What a two-helix minibinder meets on the FeeM-like N-acyl amino acid synthase surface

The binder here covers a mostly greasy patch on the target, built largely from helices, with a loop along one edge and a few charged residues among the oily ones. The target is the N-acyl amino acid synthase FeeM catalytic core domain-containing protein from Bacteroidales, and the binder is a 68-residue minibinder. All structures and binding outcomes described here come from computation; nothing was measured at the bench.

Target sequence: MDRFITKFEEITLWQLSKESLFSLAKFVVDENYIHHQKVGVNKETCVEEYQMIFTEESIFFDYSSIVVAKDNAGSIIGSIRVMNWNLNPNIIPLMKLFGENLINKIKLKEEYEHIWHVGRFAVQKAYKDKVKLFKLLMLYAISPVFRYDRGVLLAEVDEKLLRVMRAMKIDVQLLSEGKEYIGSKTIPVMVTKNGLSEFMLNNVAMAFDLHFDVEKTQLPERVKFKSRMQNYPFGYCDAIETYRNLQVYIR

Starting binder sequence: MTEEEKKLVAKLIAMAEEDLAKAQRKYAEFEEKKERNGGLTRKETLEMLITLMFIVDFKQIIRDLKAL

Backbone model:
């Protein structure tokens, strides 16, 4: 069962359960077809893409925090997945498409101690206030990067998303030239804590409301988190490990 | 859980509660400064927000440690 996180106006945020992963896959695929205005898509092609996304996210689930936004009817209207790459033994999407040499060339693991991968970021095209949805999901997803001086966020974005991020004052750094993938140019990017600071400050009232609401919300005790990311934004597996890692930043 | 493990968990809870109290005092100092000065600098505002994030984290850690 999905875990309620918080409510922001008419929007609710939920930590997605493993049992709901297919609903995420369907949402992401369906919105991708709408955004790219694809025509002639048959049912069998959609099912294959649903299965592909479902399978991949099932593999990443134990290293991921997947957040969905829902409307008053309980329908998914937005999604974002944050994965701790340091803990994930599997090949991440960026390495599949651009190769392991990209990571090695920029010395990511030597320079950045905490590496977070963002994917499955989608906002329902028909939603009346897509900017609000974008900001809410991003503000929640980027919080782990702010807790570490050497934290970094990695993603694969298309040119439209890149322009939106830059318009919102996110200092996006390109890791290489883009490649054609599934009908669009896909660009590997990184964003540091400093690169996110202006975005956070420009939306600080929403960020405070989000985190105050989470602080005040009583979480249902029966909701057991099986993923390390589901319990903690830092991607740690239990309370003891999480506390040990946090002591570095407080003491 | 063994007696040694119970003692370790109790010690970790006490340390986490002390760190939570430090974060809560820091947050209260930002609130007082904001009231006194009619606002905070942009750097102070970001630091206040990060302090709130840590308060949430420590509360969750303490809850989970107590459930062991």
């Amino acid at each position: 069962m999905d875990r309620f996180i918080t409510k922001f106006e008419e929007i609710t945020l939920w930590q997605l359960s493993k049992e709901s992963l297919f609903s995420l896959a369907k949402f992401v695929v369906d919105e991708n077809y709408i955004h790219h205005q694809k025509v002639g898509v048959n049912k069998e092609t959609c099912v294959e893409e649903y299965q592909m996304i479902f399978t991949e996210e099932s593999i990443f689930f134990d290293y991921s925090s997947i957040v969905v936004a829902k409307d008053n009817a309980g329908s998914i209207i937005g999604s974002i997945r944050v994965m701790n790459w340091n803990l994930n033994p599997n090949i991440i999407p960026l390495m599949k498409l651009f190769g392991e040499n990209l990571i090695n060339k920029i010395k990511l693991k030597e320079e950045y101690e905490h590496i977070w991968h963002v994917g499955r970021f989608a906002v329902q095209k028909a939603y009346k206030d897509k900017v609000k949805l974008f900001k809410l999901l991003m503000l929640y997803a980027i919080s782990p990067v702010f807790r570490y001086d050497r934290g970094v966020l990695l993603a694969e974005v298309d040119e439209k998303l890149l322009r939106v991020m830059r318009a919102m004052k996110i200092d996006v750094q390109l890791l290489s030239e883009g490649k054609e993938y599934i009908g669009s140019k896909t660009i590997p990017v990184m964003v540091t804590k400093n690169g996110l600071s202006e975005f956070m400050l420009n939306n600080v009232a929403m960020a405070f409301d989000l985190h105050f609401d989470v602080e005040k919300t009583q979480l249902p005790e029966r909701v057991k988190f099986k993923s390390r990311m589901q319990n903690y934004p830092f991607g740690y597996c239990d309370a003891i490990e999480t506390y040990r890692n946090l002591q570095v930043y407080i003491r | 859980m063994t007696e040694e493990e119970k003692k370790l968990v109790a010690k970790l809870i006490a340390m986490a509660e002390e760190d939570l109290a430090k974060a809560q005092r820091k947050y209260a100092e930002f609130e007082e400064k904001k009231e006194r000065n009619g606002g905070l600098t942009r750097k102070e505002t970001l630091e206040m927000l990060i302090t709130l994030m840590f308060i949430v984290d420590f509360k969750q850690i303490i809850r989970d440690l107590k459930a062991l």

The starting binder meets the target with two long helices. On helix 1, L12, M15 and A16 lie against the target's Y243, D19 hydrogen-bonds to it, and Y27 reaches F208. Helix 2 does most of the work. L46, L49, L52 and M53 fill the greasy stretch around the target's F146, M200, F208 and H211, while F54 and F58 cover L246 and I250. Charge pairs frame this core: binder R42 with target E198, D57 with R147, and K59 with E215. Each step below puts one or more mutations on the best design so far.

The first step combines L49R, F54A and I55Y, all on helix 2. Comment on this trio: it seems to hurt predicted binding, and badly. L49 sat against the target's M200, A207 and F208, F54 covered R147, L246, Y249 and I250, and I55 only grazed E215. The model finds no reliable placement for the mutant, so its new contacts can't be read. A likely factor is arginine's charge, a poor match for the oily surroundings of L49, but the trio can't be separated. The starting design stays the best so far.

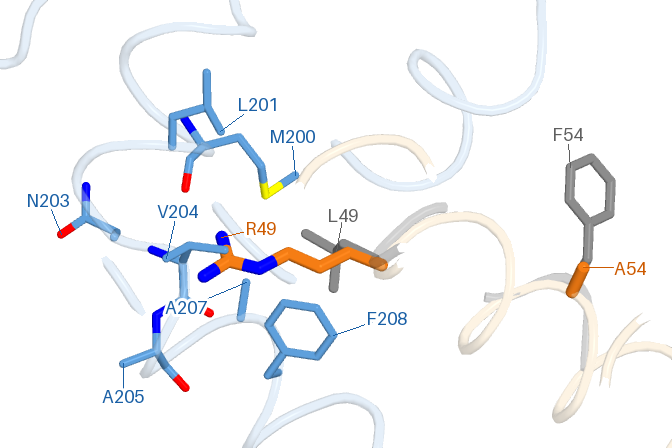
L49R and F54A laid onto the earlier design's pose, with the old side chains gray, the new ones orange and target residues including M200, L201, A207 and F208 blue. Dashes in these pictures mark polar contacts in a single prediction; the text goes by what most predictions agree on, which may be fewer bonds.

The next step brings M15L on helix 1 with M53I and K59E on helix 2. This variant is predicted to lose a great deal of affinity. M15 lay on the target's Y243 and bonded to it through its own backbone, M53 nestled against S143 and H211, and K59 paired with E215. Again no trustworthy pose emerges. K59E probably contributes, since it sets a negative charge where the target already has one, though the other mutations came along too. The best design so far is unchanged.

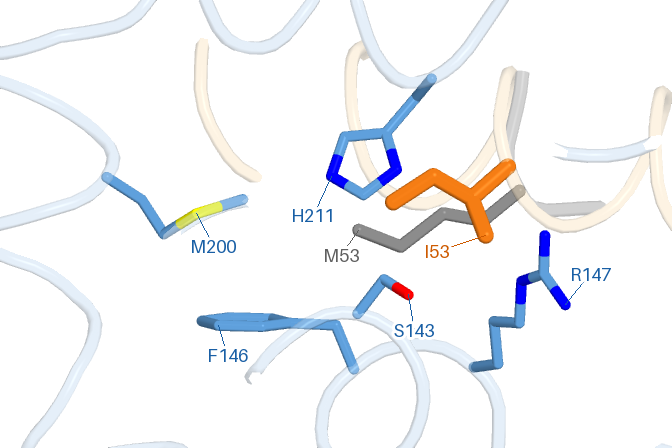
M53I beside the target's S143, F146, R147, M200 and H211.

Then come D19Q on helix 1 and F58H and Q60Y on helix 2. For this mutant, target binding is predicted to be enhanced. Some contacts disappear: Q19 no longer holds the hydrogen bond to Y243, and H58 lacks the steady packing F58 had on Y243, L246 and I250. In return, Y60 covers the target's L219, Y232 and P233, where Q60 only brushed L219. Nearby, R63 now lies on L219 and its side chain hydrogen-bonds to the backbone of P220. The broad aromatic ring at 60 plausibly suits this greasy edge, but the gain belongs to the set. This becomes the best design so far.

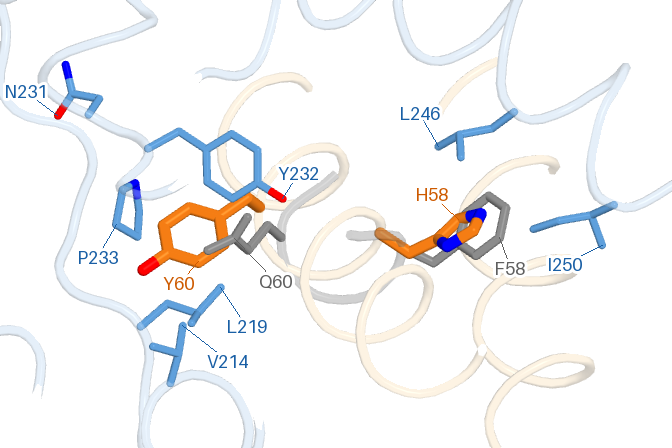
Q60Y and F58H near the target's L219, Y232, P233, L246 and I250.

From there, M15H is tried with I55P and I61L. Comment on the set: it seems to hurt predicted binding severely. M15 was resting on the target's Y243, while I55 and I61 made only slight contact with E215 and A239. The model offers no dependable pose for the mutant. Proline tends to break helices, and position 55 is well inside helix 2, so I55P is a reasonable suspect, not a proven one. The best design so far carries on as it was.

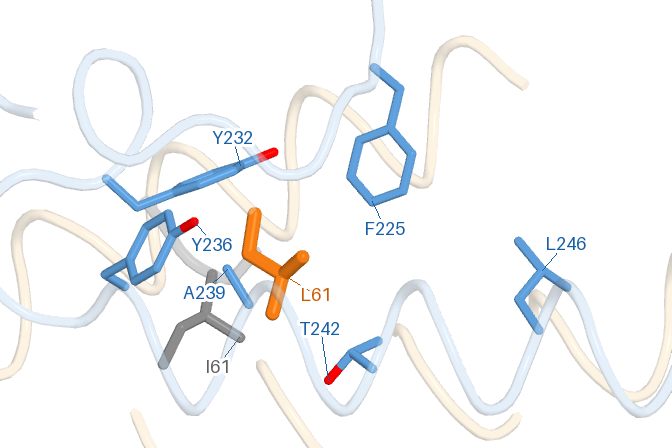
I61L with the target's F225, Y232, Y236, A239, T242 and L246.

The following step is M48Q, H58L and R63K, all on helix 2. The variant is predicted to lose affinity, though less drastically than the failures before it. Q48 still lies against the target's F208, and L58 just reaches L246. The clearest local change is at 63. R63 lay along L219 and R222 and its side chain hydrogen-bonded to the backbone of P220 and N231; K63 only grazes L219. The whole pose also shifts, and Y60 loses Y232. Lysine keeps the charge but has fewer groups for hydrogen bonding, which may be part of the cost. None of these mutations is kept.

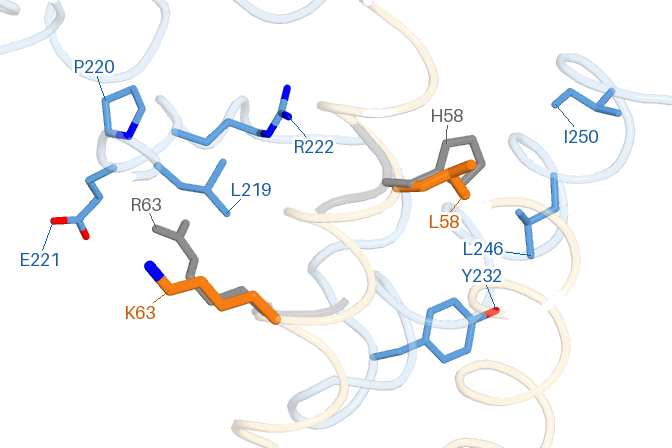
R63K and H58L near the target's L219, P220, R222, L246 and I250.

Next are L46Y, L52Q and Y60F. For this mutant, target binding is predicted to be strongly diminished. Y46 trades the target's F146 for L201 while keeping M200. Q52 holds on to F208 but gives up H211, F212 and E215. F60 has no lasting contact, where Y60 had covered L219, Y232 and P233. The binder moves as well, so the damage can't be pinned on one residue. Polar glutamine in the oily spot at 52 is one plausible contributor. The best design so far still stands.

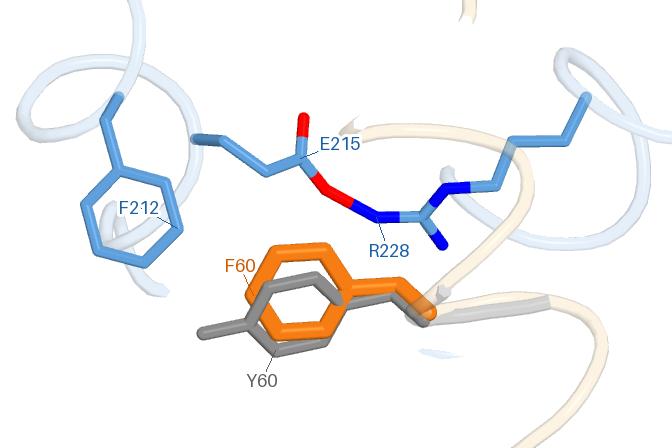
Y60F near the target's F212, E215 and R228, with the old binder laid onto the new pose.

A single mutation follows: D64I, near the end of helix 2. Comment on D64I: it seems to hurt predicted binding a lot. D64 formed a salt bridge with the target's R222; I64 lies on Y232 instead. The pose shifts, L52 lets go of E215, and R63 loses its hydrogen bond to the backbone of P220. Isoleucine can't replace the lost charge pair, which probably matters in this setting. D64 therefore remains.

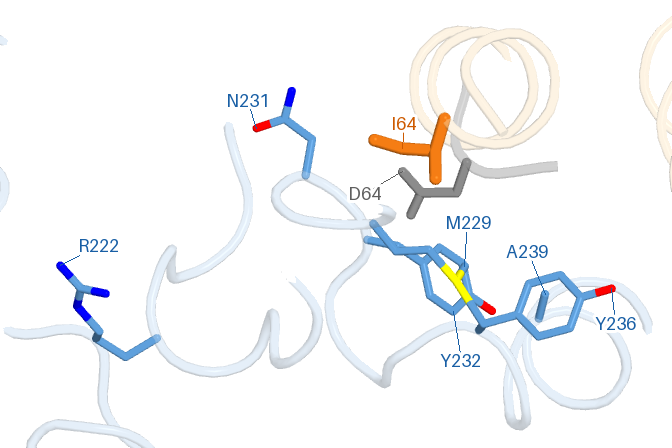
D64I with the target's R222, N231, Y232, Y236 and A239.

The same D64I now returns with F54H and H58F. This variant is predicted to gain affinity. The salt bridge to R222 is gone again, but I64 now settles among the target's L219, P220 and V223. H54's side chain hydrogen-bonds to the backbone of R147 and the residue also touches Y236. F58 lies on Y236 and A239, where H58 had no steady partner. V9 and L68 pick up F225, with L68 also reaching V223. So I64 seems to depend on its company: an oily side chain can suit this loop when the binder sits right. Which partner makes the difference isn't shown. All three mutations join the best design so far.

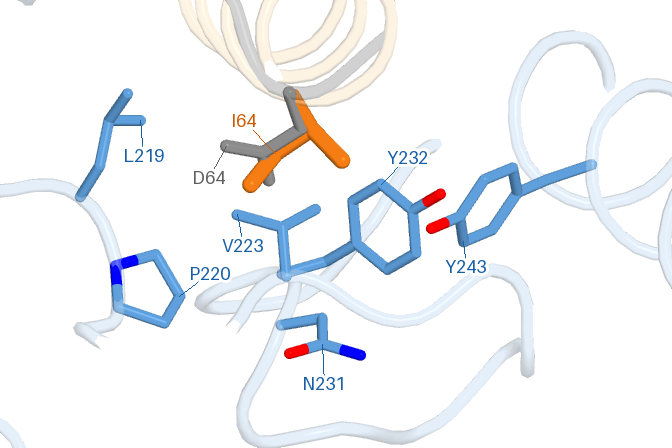
D64I near the target's L219, P220, V223, Y232 and Y243, with the old binder laid onto the new pose.

F58M is tested alone. With this mutant, target binding is predicted to be greatly diminished. F58 had covered the target's Y236 and A239, and M58 finds no steady contact. The pose moves too, costing V9 its hold on F225, T45 its hold on L201 and L46 its hold on F146. Methionine is oily but lacks the flat aromatic ring, which may be what this spot misses. F58 stays.

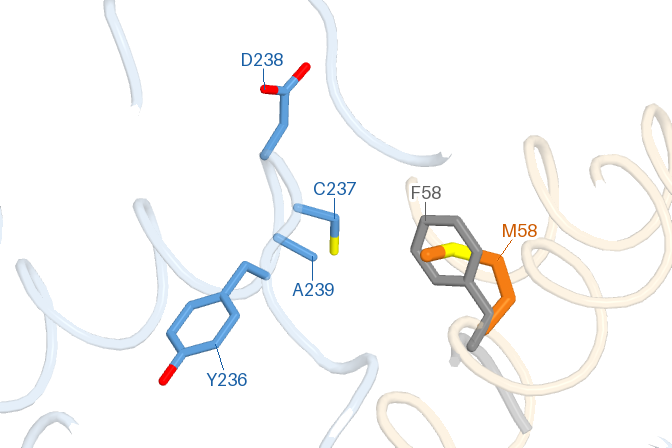
F58M with the target's Y236, C237, D238 and A239.

Another single mutation is L46M, on the helix 2 stretch facing F146. Comment on L46M: it seems to hurt predicted binding heavily. Locally that is surprising, because M46 keeps the target's F146 and M200 and adds S197 and L201. The losses are at the other end, where V9 leaves F225, I64 leaves P220 and L68 leaves V223 as the pose shifts. The contacts don't explain why so mild a swap should cause this. L46 is retained.

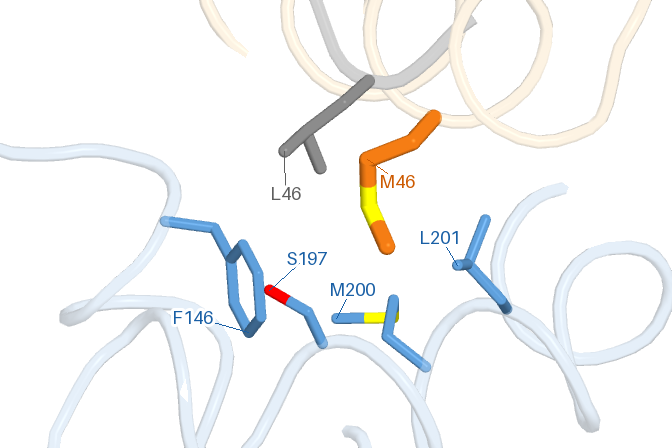
L46M with the target's F146, S197, M200 and L201.

H54F comes next, also alone. The variant is predicted to lose a great deal of affinity. H54 had hydrogen-bonded to the backbone of the target's R147 and rested on Y236. The model gives no reliable pose for F54, but a phenylalanine side chain can't make that hydrogen bond, a likely part of the loss. The best design so far keeps H54.

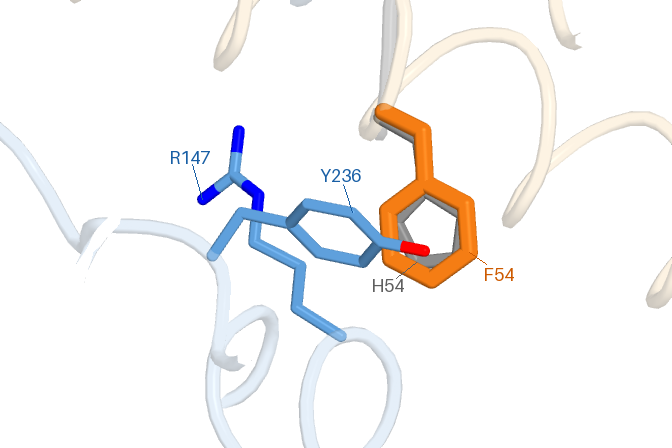
H54F near the target's R147 and Y236, with the variant laid onto the earlier design's pose.

R42L, D57Y and L68H are then made together. For this mutant, target binding is predicted to be strongly diminished. R42 had paired with the target's E198 and lain on L201, D57 had paired with R147 and touched G235 and Y236, and L68 had covered V223 and F225. No dependable pose remains to show what replaces them. Removing both charged partners is a plausible cause, though L68H can't be cleared. None is carried forward.

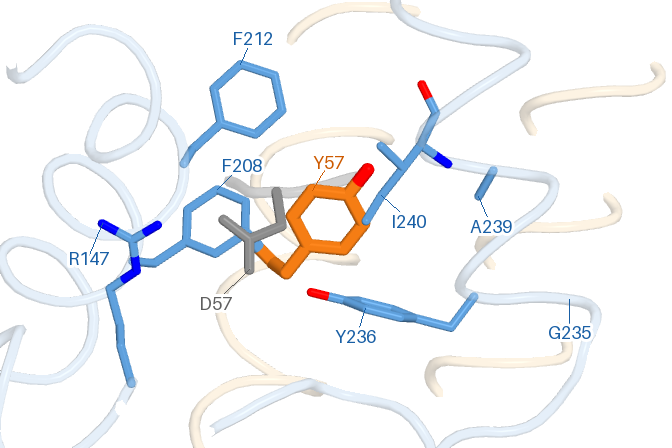
D57Y with the target's R147, F208, G235, Y236 and I240.

Now Q19E on helix 1 is joined by L52I and Y60F on helix 2. Comment on the combination: it seems to hurt predicted binding badly. Q19 had only skimmed D238, and E19 has no steady contact. I52 keeps the target's F208 but swaps H211 for F212. Y60 had hydrogen-bonded to R3 and to the backbone of N231 while covering Y232 and P233; F60 lies on T217 instead. Phenylalanine lacks the hydroxyl those hydrogen bonds need, a probable share of the loss. The pose also shifts and D57 no longer lies on R147. The best design so far is unchanged.

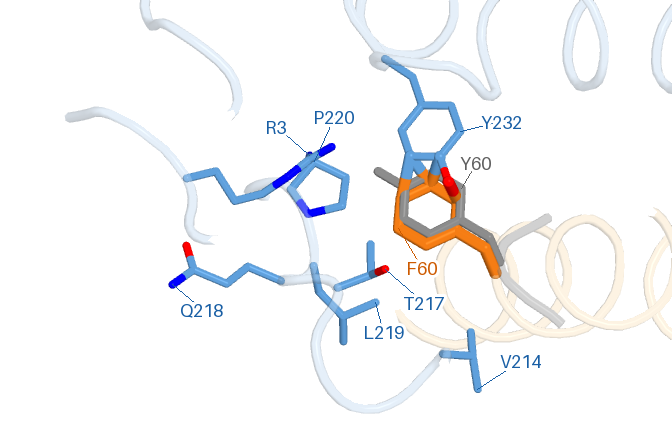
Y60F near the target's R3, T217, L219, P220 and Y232.

F58Y, Y60N and A67G follow, all on helix 2. The variant is predicted to lose much of its affinity. Y58 no longer holds the target's Y236 and A239, N60 keeps none of Y60's contacts, and G67 loses a faint touch on L219. R42 gains a hydrogen bond to N202, but T45, R63 and I64 each give up ground as the pose moves. Asparagine is too small to cover what a tyrosine covers, which may explain part of this. All three are dropped.

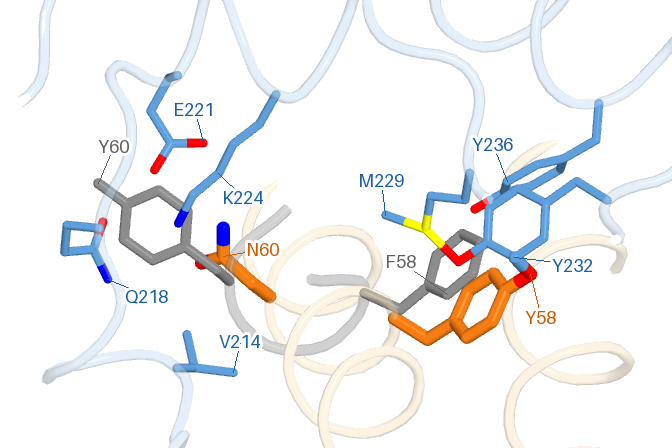
Y60N and F58Y with the target's V214, Q218, K224, Y232 and Y236.

L8E, on helix 1, stands alone. With this mutant, target binding is predicted to be enhanced. The contacts offer little explanation: L8 just grazed the target's Y249, and E8 just grazes F225. What can be said is that position 8 had little oily contact to lose. L8E enters the best design so far.

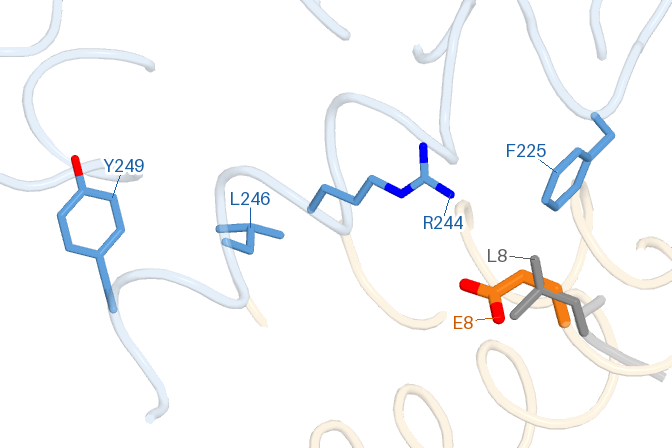
L8E near the target's F225, R244, L246 and Y249.

On top of that come L49M, L52A and M53K. Comment on the set: it seems to hurt predicted binding severely. L49 had lain on the target's M200, A207 and F208, and L52 on F208 and H211. M53 had touched S143, F146, R147 and H211, and bonded to R147 through its own backbone. The mutant has no trustworthy pose. Alanine's small size and lysine's charge both look ill suited to this oily stretch, but the mutations aren't separated. They are left out.

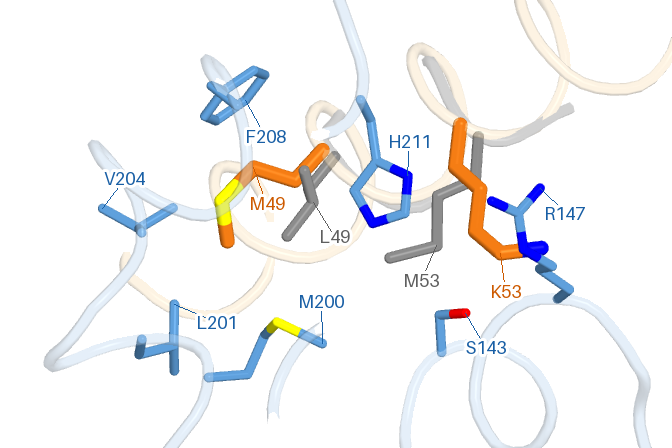
M53K and L49M near the target's S143, R147, M200, F208 and H211, with the variant laid onto the earlier design's pose.

That leaves the design with L8E as the overall best, predicted to bind far better than the starting one. Against the start it carries L8E, D19Q, F54H, Q60Y and D64I, while position 58 is back to phenylalanine.

Final binder sequence: MTEEEKKEVAKLIAMAEEQLAKAQRKYAEFEEKKERNGGLTRKETLEMLITLMHIVDFKYIIRILKAL

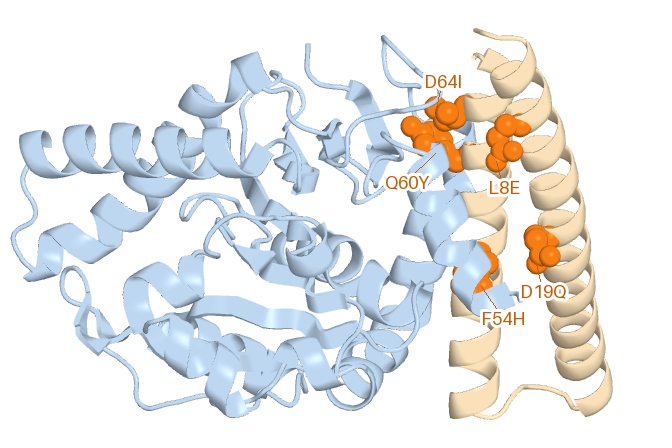
The whole final complex, with the target pale blue, the binder pale orange and the side chains that differ from the start shown as orange spheres.

So what does this target want from a binder? The predictions favor a greasy helix 2 face, with leucines at 46, 49 and 52 and methionine at 53, against the target's F146, M200, F208 and H211. L46M fails even alone; replacements at the other positions fail only in company, so their individual weight is uncertain. At 58 the predictions favor phenylalanine in the later designs: methionine alone does badly, and tyrosine does badly in a set. Position 54 favors histidine there, able to hydrogen-bond to the backbone of R147. At 60, tyrosine looks best, pairing an aromatic ring with a hydroxyl that can reach R3. Isoleucine at 64 suits the oily loop around P220 and V223, but only in the right context, since it fails on its own in an earlier design. It also seems wise to keep R42, D57 and K59 opposite E198, R147 and E215, and to keep arginine at 63, though those swaps were only tried in groups. The things to avoid are charged or polar side chains in the oily core, a reversed charge facing E215, and proline inside helix 2, each a reasonable suspicion and not an isolated result.